# Reshaping a Nanobody Interface on an HMA Domain

The surface at issue here is a patch of exposed β-strand and adjoining loop on an HMA domain-containing protein from Bacteroidota, covered by the three CDR loops of a nanobody. HMA domains are small folds best known for binding metal ions. No binder described here was ever made or tested; the structures and the binding effects alike are computed predictions.

Target sequence: METLKFKTNIKCGGCVAAVTPFLNGDEHVENWAVDLESADRVLKVETSHSPQEIQELIKKAGYVAEKIA

Starting nanobody sequence: QVQLQESGGGLVQAGGSLRLSCAASERLDSILRMGWFRQAPGREREFLAQITIKFDITYYAESVKDRTTISRDNAKNTVYLEMNNLNADDTGIYFCAALDRSYKNSREPYQYWGQGTQVTVSS

In silico complex, binder last:
């Protein structure tokens, strides 16, 4: 179980609401939050998923996540 | 099971401030996030603020973000809501809510709710 960080295009409360069911509904996502105050709209996810699996989950919600190196 | 108890409500003059407390029955590090809501008579419950405990990330409703602060004190297992420049539209029952780590499948963003504390703003 690791905390992964992604820069995203999740820009507002409505965008967070749109991704919420995808992240909350995933058994392997233990915790998550989007820092809307950050310039990159950083998503933090506590998960056993790979970075690629999280990216796919966010894409299904209609947004983009890129792993922060 | 998490029990939540709000306090700090009461009568406040317009232009004044409030500071509400929400004491949790569990340590805050076992809680994923906590939030504050309010409900005026005849209105739907309104989201105000949220904190994600582990990440210390806060989120505010646009309508109140310029005068509202959510914070926490881990030693007291308590989350706070401060709101400044109150007006009559801020009158209502204020609720604390939480989601803990044991909740597996939630259609609701929060699983536990306090009973609420009344805030009345006189003009």
């Amino acid at each position: 179980m690791e905390t992964l960080k992604f820069k995203t295009n999740i820009k507002c409360g409505g965008c967070v609401a749109a991704v919420t069911p995808f992240l909350n509904g995933d058994e392997h996502v233990e915790n998550w939050a989007v820092d809307l105050e950050s310039a990159d709209r950083v998503l933090k996810v506590e998960t056993s998923h790979s970075p690629q699996e999280i990216q796919e989950l966010i894409k299904k919600a209609g947004y983009v996540a890129e792993k922060i190196a | 099971q998490v029990q939540l108890q709000e306090s700090g409500g009461g009568l406040v003059q317009a232009g004044g401030s409030l500071r509400l407390s929400c004491a949790a029955s569990e340590r805050l590090d076992s809680i994923l996030r906590m939030g504050w809501f309010r409900q005026a008579p005849g209105r739907e419950r309104e989201f105000l603020a949220q904190i994600t405990i582990k990440f210390d990330i806060t989120y505010y409703a646009e309508s109140v973000k310029d005068r509202t602060t959510i914070s926490r004190d881990n030693a007291k297992n308590t989350v706070y809501l401060e709101m400044n420049n109150l007006n009559a539209d801020d009158t209502g029952i204020y609720f604390c809510a939480a989601l803990d780590r044991s909740y597996k499948n939630s259609r609701e963003p929060y699983q536990y709710w306090g009973q609420g504390t009344q805030v009345t703003v006189s003009s």

Residues are numbered sequentially along each chain as shown, not by an antibody scheme. The target patch is mixed in character. Strand residues N31, W32, A33, V34 and D35 run into the loop residue L36, with T3, K44 and E46 on neighboring strands. In the starting model, CDR2 of the binder does most of the covering: T52, K54, F55, I57 and Y59 all touch the target. L32 in CDR1 packs against target N31, and R101 in CDR3 forms a salt bridge with target E46.

Each trial below alters the parent sequence, meaning the best design so far. A substitution is carried forward only if predicted binding improves.

## Trial 1: K54L and F55M

Both substitutions fell in CDR2. In the parent sequence, K54 packed against target E46 and formed a salt bridge with it, while F55 lay against target T3, N31, W32 and K44. Leucine removed the charge at 54, and methionine replaced an aromatic ring with a flexible chain at 55.

Predicted binding was much weaker, and the parent sequence stayed as it was. The model gave no reliable placement for either new side chain. Loss of the charge, the ring or both may be responsible; the pair cannot separate them.

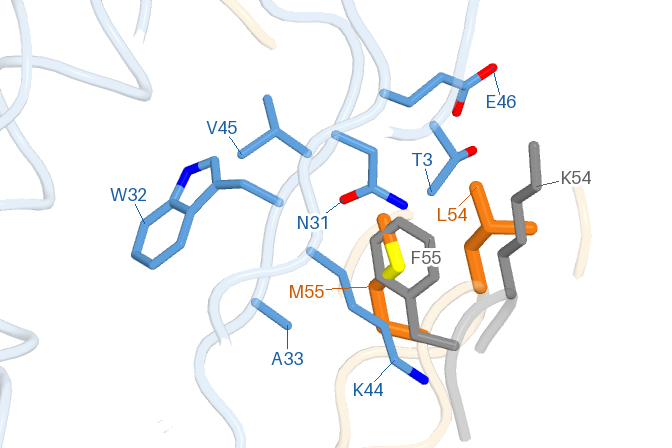
Close-up of K54L and F55M, with the old side chains gray, the new ones orange and target residues, including N31, W32, K44 and E46, blue. Throughout, dashed lines are the polar contacts of just the one model drawn; the text goes by what most predictions agree on, which may be fewer bonds.

## Trial 2: L32R and Y59K

L32, in CDR1, packed against target N31. Y59, in CDR2, packed against target L36. The substitutions put a long, positively charged side chain at each position.

The result was weaker predicted binding, so neither was kept. No dependable new contacts could be read from the model. A charged lysine is a poor match for the greasy L36, which may have contributed, but the arginine changed at the same time.

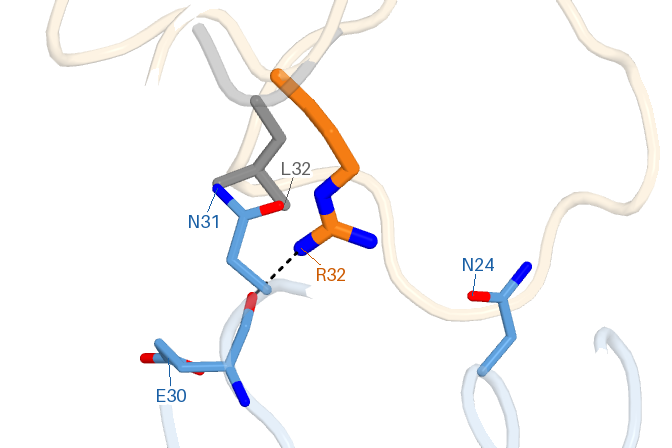
Close-up of L32R near target N24, E30 and N31.

## Trial 3: R101L

This single substitution was in CDR3, where the R101 side chain formed a salt bridge with target E46. Leucine is uncharged and hydrophobic.

Predicted binding weakened, and R101 was retained. The position of L101 was too uncertain to describe. A plausible reason is that a greasy side chain sits poorly where a polar one had faced a charged target residue.

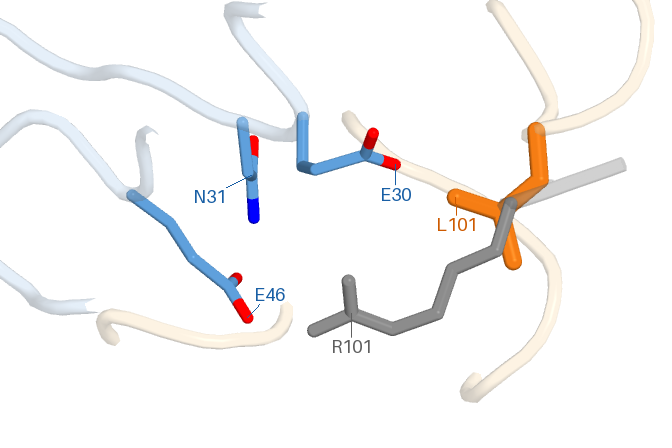
Close-up of R101L near target E30, N31 and E46.

## Trial 4: T52S and R101S

T52, in CDR2, packed against target A33, and R101 held its salt bridge with target E46. Serine is small and polar, and at 101 it cannot carry the charge.

Predicted binding was essentially unchanged, and the parent sequence was left alone. S52 made only slight contact with A33, and S101 had no lasting contact with the target. Elsewhere, binder R33 packed against target W32, F55 reached A33 and Y103 met N24, while K54 and I57 lost their packing on E46 and V34. These gains may have offset the losses, so the salt bridge of R101 does not look indispensable.

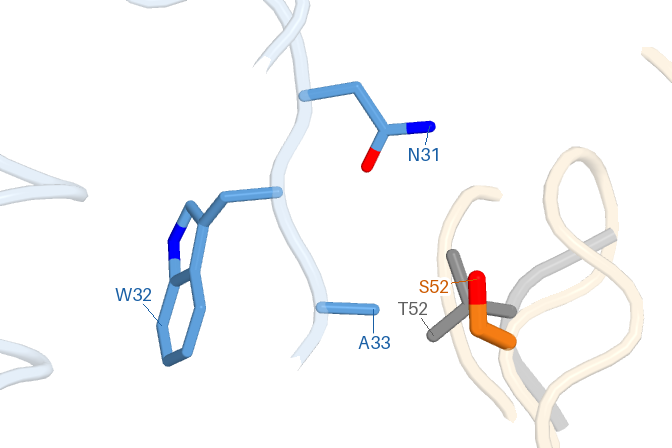
Close-up of T52S near target N31, W32 and A33.

## Trial 5: L32Q and T52S

Here L32, which packed against target N31, became a polar glutamine, and T52, which packed against target A33, became serine.

The prediction showed no meaningful change, and neither substitution was adopted. Q32 still packed against N31 and added a hydrogen bond to target W32, while S52 kept only a faint contact with A33. Binder K54 and F55 also gained packing, on N31 and A33, and K104 formed a hydrogen bond with the backbone of V29. Glutamine's polarity probably suits N31 well enough to stand in for leucine.

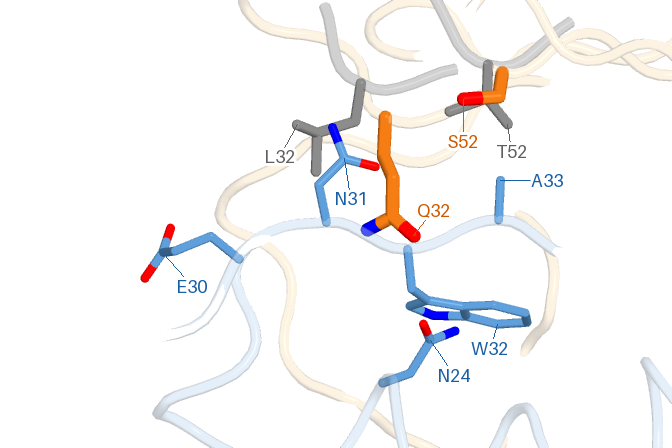
Close-up of L32Q and T52S near target N31, W32 and A33.

## Trial 6: F55Y and R101Y

F55 packed against target T3, N31, W32 and K44; R101 formed the salt bridge with target E46. Tyrosine at 55 keeps the ring and adds a hydroxyl, whereas at 101 it exchanges a charge for a ring.

Predicted binding became much weaker, and the parent sequence stood. Neither tyrosine could be placed with any certainty. The added hydroxyl at 55 and the lost charge at 101 are both possible causes, which this pair leaves entangled.

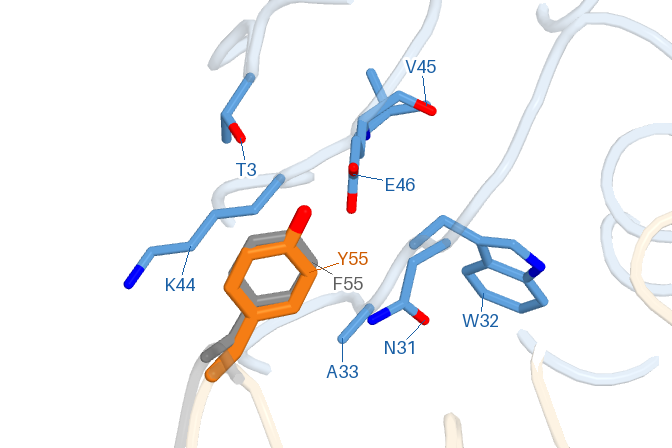
Close-up of F55Y near target T3, N31, W32 and K44.

## Trial 7: F55Y and I57P

F55 made the same four contacts as before, and I57, also in CDR2, packed against target A33, V34 and D35. Tyrosine was tried again at 55, this time with proline at 57.

Once more the prediction was much weaker binding, and both substitutions were dropped. The modelled interface was too unsettled to yield new contacts. Proline restricts the backbone and may have disturbed the loop, but its effect cannot be told apart from that of F55Y.

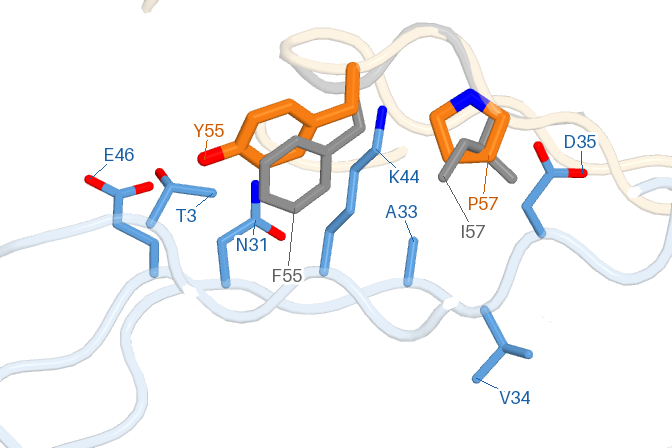
Close-up of F55Y and I57P, laid onto the earlier design's pose, near target N31, A33, V34 and D35.

## Trial 8: R33L

R33 lies in CDR1 and, in the parent sequence, only grazed target N24 and W32. Leucine removed its charge and shortened the side chain.

This weakened predicted binding, so R33 remained. L33 had no trustworthy placement. Since R33 had so little contact to lose, the contacts do not explain the result.

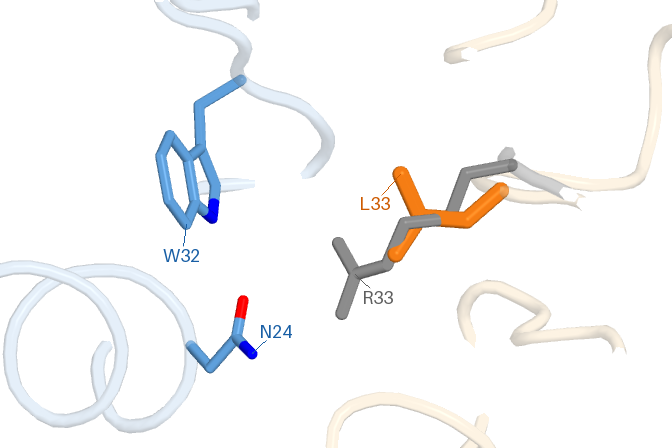
Close-up of R33L near target N24 and W32.

## Trial 9: L32P and F55G

L32 packed against target N31, and F55 against target T3, N31, W32 and K44. Proline brought a rigid ring to CDR1, while glycine took away the whole side chain at 55.

Much weaker binding was predicted, and the parent sequence was kept. No new contacts could be assigned. The empty space left by the phenylalanine is a likely contributor, though L32P may also have played a part.

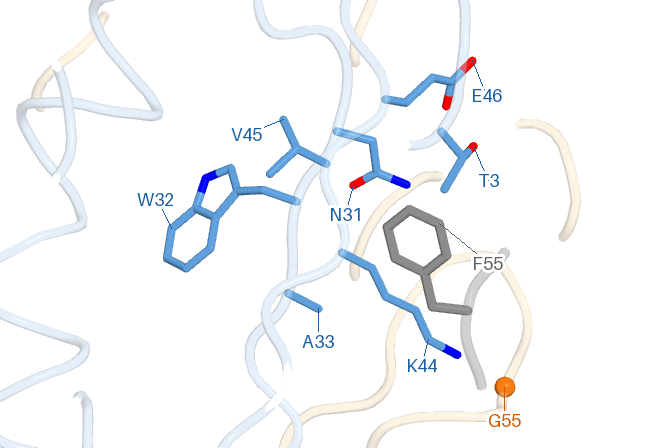
Close-up of F55G, laid onto the earlier design's pose, near target T3, N31, W32 and K44.

## Trial 10: L32T

L32 was changed alone, from a leucine packed against target N31 to a smaller, more polar threonine.

Predicted binding was about the same, and L32 stayed in place. T32 also packed against N31. The asparagine is itself polar, so it can probably accept either kind of neighbor.

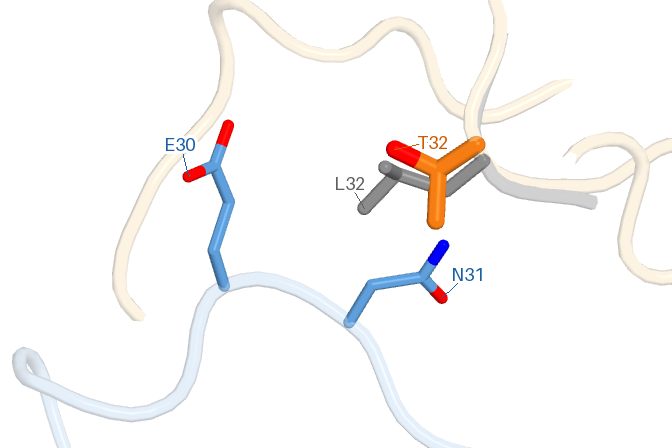
Close-up of L32T near target E30 and N31.

## Trial 11: F55Y

This trial tested tyrosine at 55 alone. F55 still packed against target T3, N31, W32 and K44, and the substitution amounts to one added hydroxyl group.

Predicted binding was much weaker, and F55 was retained. The new ring had no reliable position in the model. With nothing else altered, the loss belongs to F55Y itself, perhaps because the extra polar group is poorly accommodated in this packed spot.

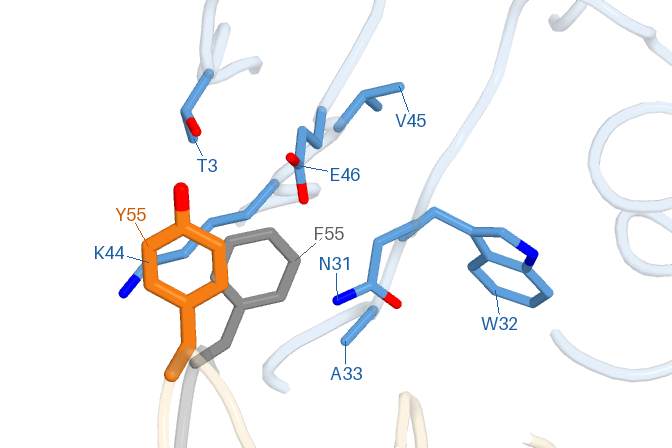
Close-up of F55Y, laid onto the earlier design's pose, near target T3, N31, W32 and K44.

## Trial 12: F55W and Y59H

Position 55, packed against target T3, N31, W32 and K44, received the larger aromatic tryptophan. Y59, packed against target L36, became histidine, a smaller and more polar ring.

Predicted binding was stronger, and both substitutions joined the parent sequence. W55 kept all the contacts of F55 and added target A33, V45 and E46, while H59 still packed against L36. The R33 side chain gained hydrogen bonds to N24, N31 and the backbone of W32, although K54 and I57 lost packing on E46 and V34. The broader ring at 55 probably helped by covering more of the target, but Y59H was not tested separately.

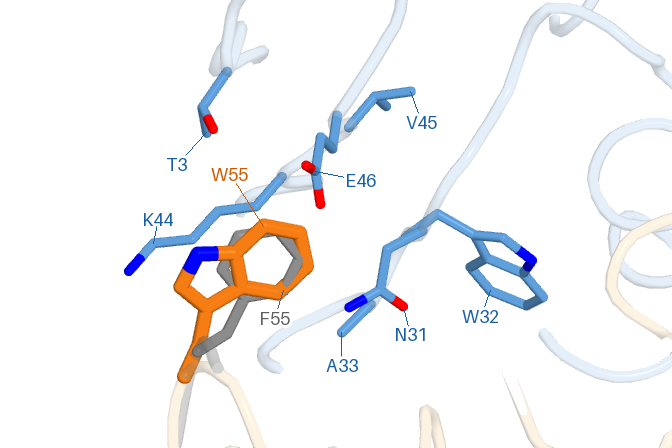
Close-up of F55W near target T3, W32, A33, K44, V45 and E46.

## Trial 13: R33M

In the new parent sequence, R33 packed against target W32 and formed hydrogen bonds with N24, N31 and the backbone of W32. Methionine is uncharged and cannot replace those side-chain bonds.

Even so, predicted binding was stronger, and R33M was carried forward. M33 itself had no lasting contact with the target. The modelled binder shifted: L32 now packed against W32, K54 against N31, and H59 formed a hydrogen bond with E37, while I57 lost A33. These new contacts may compensate for the lost bonds, but they do not fully explain the gain.

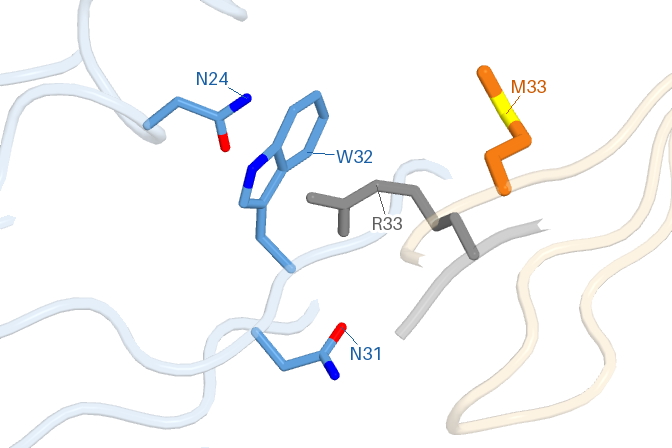
Close-up of R33M near target N24, N31 and W32.

## Trial 14: P109L

P109 sits in CDR3 and made only a slight contact with target A17, on a helix. Leucine is hydrophobic like proline, but its side chain is longer and more flexible.

The change gave stronger predicted binding and entered the parent sequence. L109 packed against both V16 and A17 of the target. A greasy side chain meeting two greasy helix residues is a likely source of the improvement.

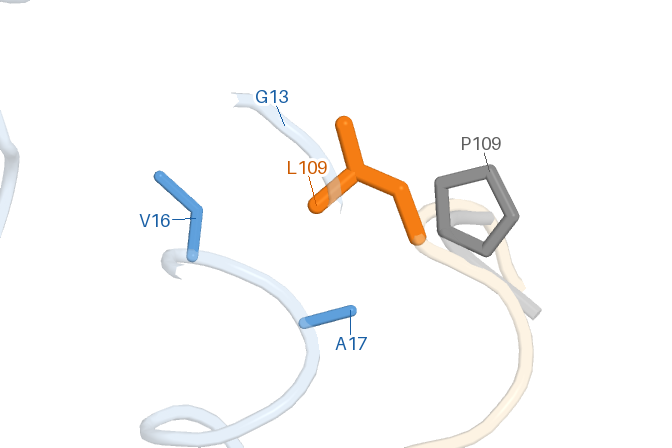
Close-up of P109L near target G13, V16 and A17.

## Trial 15: I57N and H59Y

I57 now packed against target D35. H59 packed against target L36 and formed a hydrogen bond with E37. Asparagine made position 57 polar, while H59Y restored the residue found there at the start.

Predicted binding was much weaker, so both positions kept their parent residues. The new side chains could not be placed reliably. Loss of the hydrophobic isoleucine may matter, as may loss of the histidine, and this pair does not decide between them.

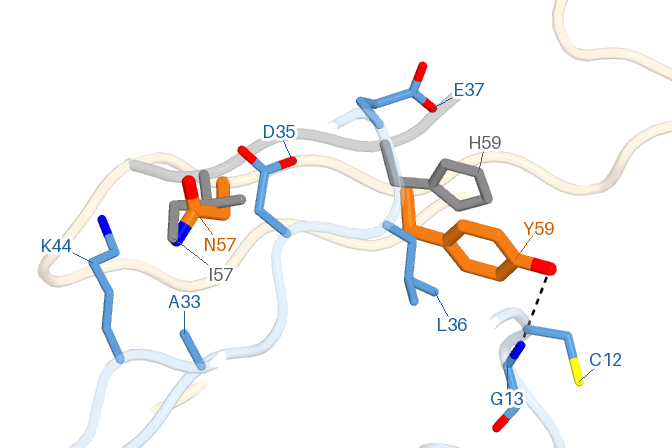
Close-up of I57N and H59Y near target A33, D35, L36 and E37.

## Trial 16: L99Y and Y103A

Both residues are in CDR3. L99 lightly touched target T20 and N24, and Y103 formed a hydrogen bond to N24 through its own backbone. The substitutions enlarged the first side chain and cut back the second.

Much weaker binding was predicted, and neither was kept. A103 preserved the backbone bond, but Y99 had no stable contact with the target. Binder L32 lost W32, D100 lost its backbone bond to N24, and K104 lost P21; S106 and L109 gained A17 and T20. The bulkier Y99 may have disturbed the loop, though Y103A could also have contributed.

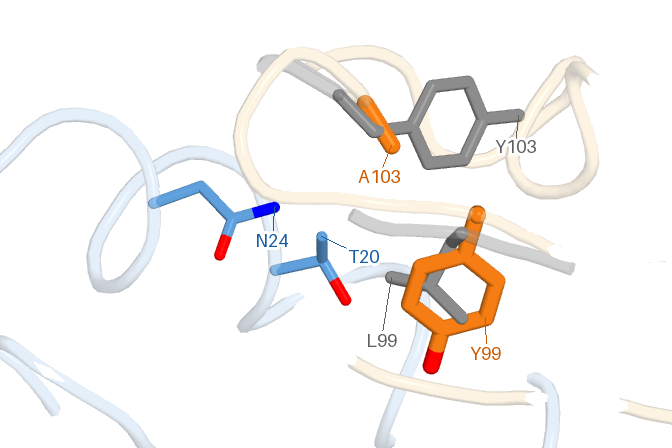
Close-up of L99Y and Y103A near target T20 and N24.

## Trial 17: N105H

N105, another CDR3 residue, had only faint contact with target A17, T20 and P21. Histidine introduced a ring.

Predicted binding hardly changed, and N105 was left in place. H105 made the same faint contacts. Nearby, R101 exchanged a side-chain hydrogen bond to N24 for one from its backbone, and K104 lost its packing on P21. A position so lightly engaged probably has little influence.

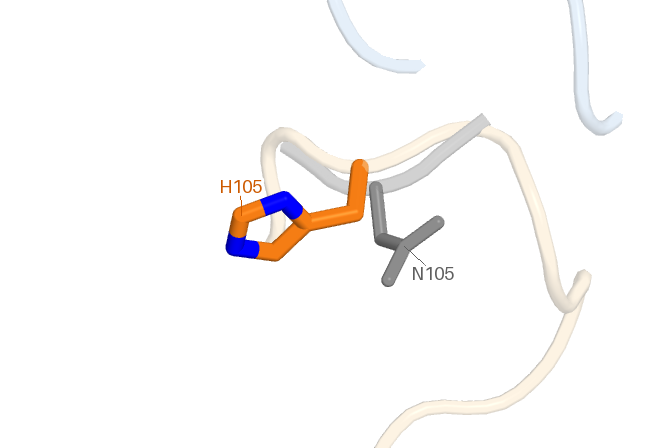
Close-up of N105H, with no target residue near enough to be drawn.

## Trial 18: Y103F and S106K

Y103 bonded to target N24 through its backbone, and S106 packed against target P21. Phenylalanine removed a hydroxyl at 103, while lysine added length and positive charge at 106.

Predicted binding was weaker, and the parent sequence was unchanged. F103 retained the backbone bond, and K106 packed against both P21 and F22, but K104 lost its contact with G25. That small loss does not clearly explain the result.

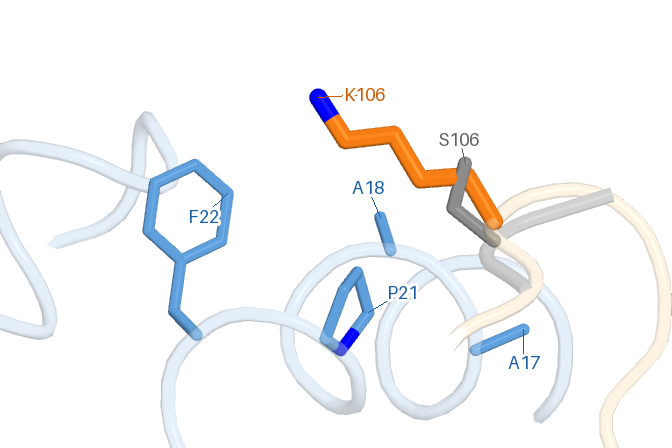
Close-up of S106K near target A17, A18, P21 and F22.

## The best design

The best design is the parent sequence from Trial 14, which carries R33M, F55W, Y59H and P109L. Its predicted binding is much stronger than that of the starting nanobody.

Final nanobody sequence: QVQLQESGGGLVQAGGSLRLSCAASERLDSILMMGWFRQAPGREREFLAQITIKWDITHYAESVKDRTTISRDNAKNTVYLEMNNLNADDTGIYFCAALDRSYKNSRELYQYWGQGTQVTVSS

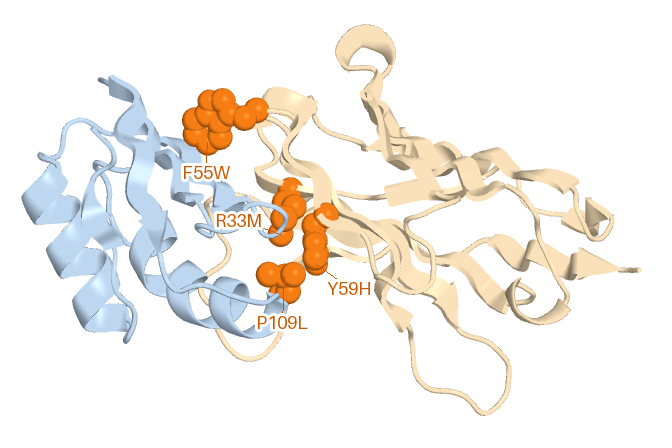
The whole final complex, with the target pale blue, the binder pale orange and the side chains that differ from the start shown as orange spheres.

## What this target wants from a binder

The predictions favor a large, hydrophobic aromatic side chain at position 55, set against target T3, N31, W32, A33 and K44 and reaching V45 and E46. Phenylalanine served and tryptophan appeared in a stronger pair. Tyrosine alone was much weaker, and methionine and glycine appeared only in much weaker pairs.

Around that anchor, K54 is worth keeping for its salt bridge with E46, though its loss was tested only alongside F55M. Isoleucine at 57 also seems worth keeping, since proline and asparagine both appeared in much weaker pairs. Histidine at 59 can pack against L36 and bond with E37, but its own contribution was never isolated.

In CDR3, leucine at 109 is the clearest lesson: a hydrophobic side chain there suits V16 and A17. R101 should not become leucine, although serine was tolerated alongside T52S. In the final model, the R101 side chain bonds with N24 and the backbones of N24, D26, V29 and E30. Changes at 99, 103 and 106 are best approached cautiously, because they were tried only in pairs that weakened predicted binding.

Other positions are more forgiving. Threonine at 32 and histidine at 105 changed little, as did serine at 52 in two pairs. Position 33 depends on details the contacts do not reveal: methionine helped in the later parent sequence, whereas leucine hurt in the earlier one. Overall, the predictions favor filling the strand patch with a broad aromatic ring, matching greasy helix residues with greasy side chains, and avoiding added polarity at position 55.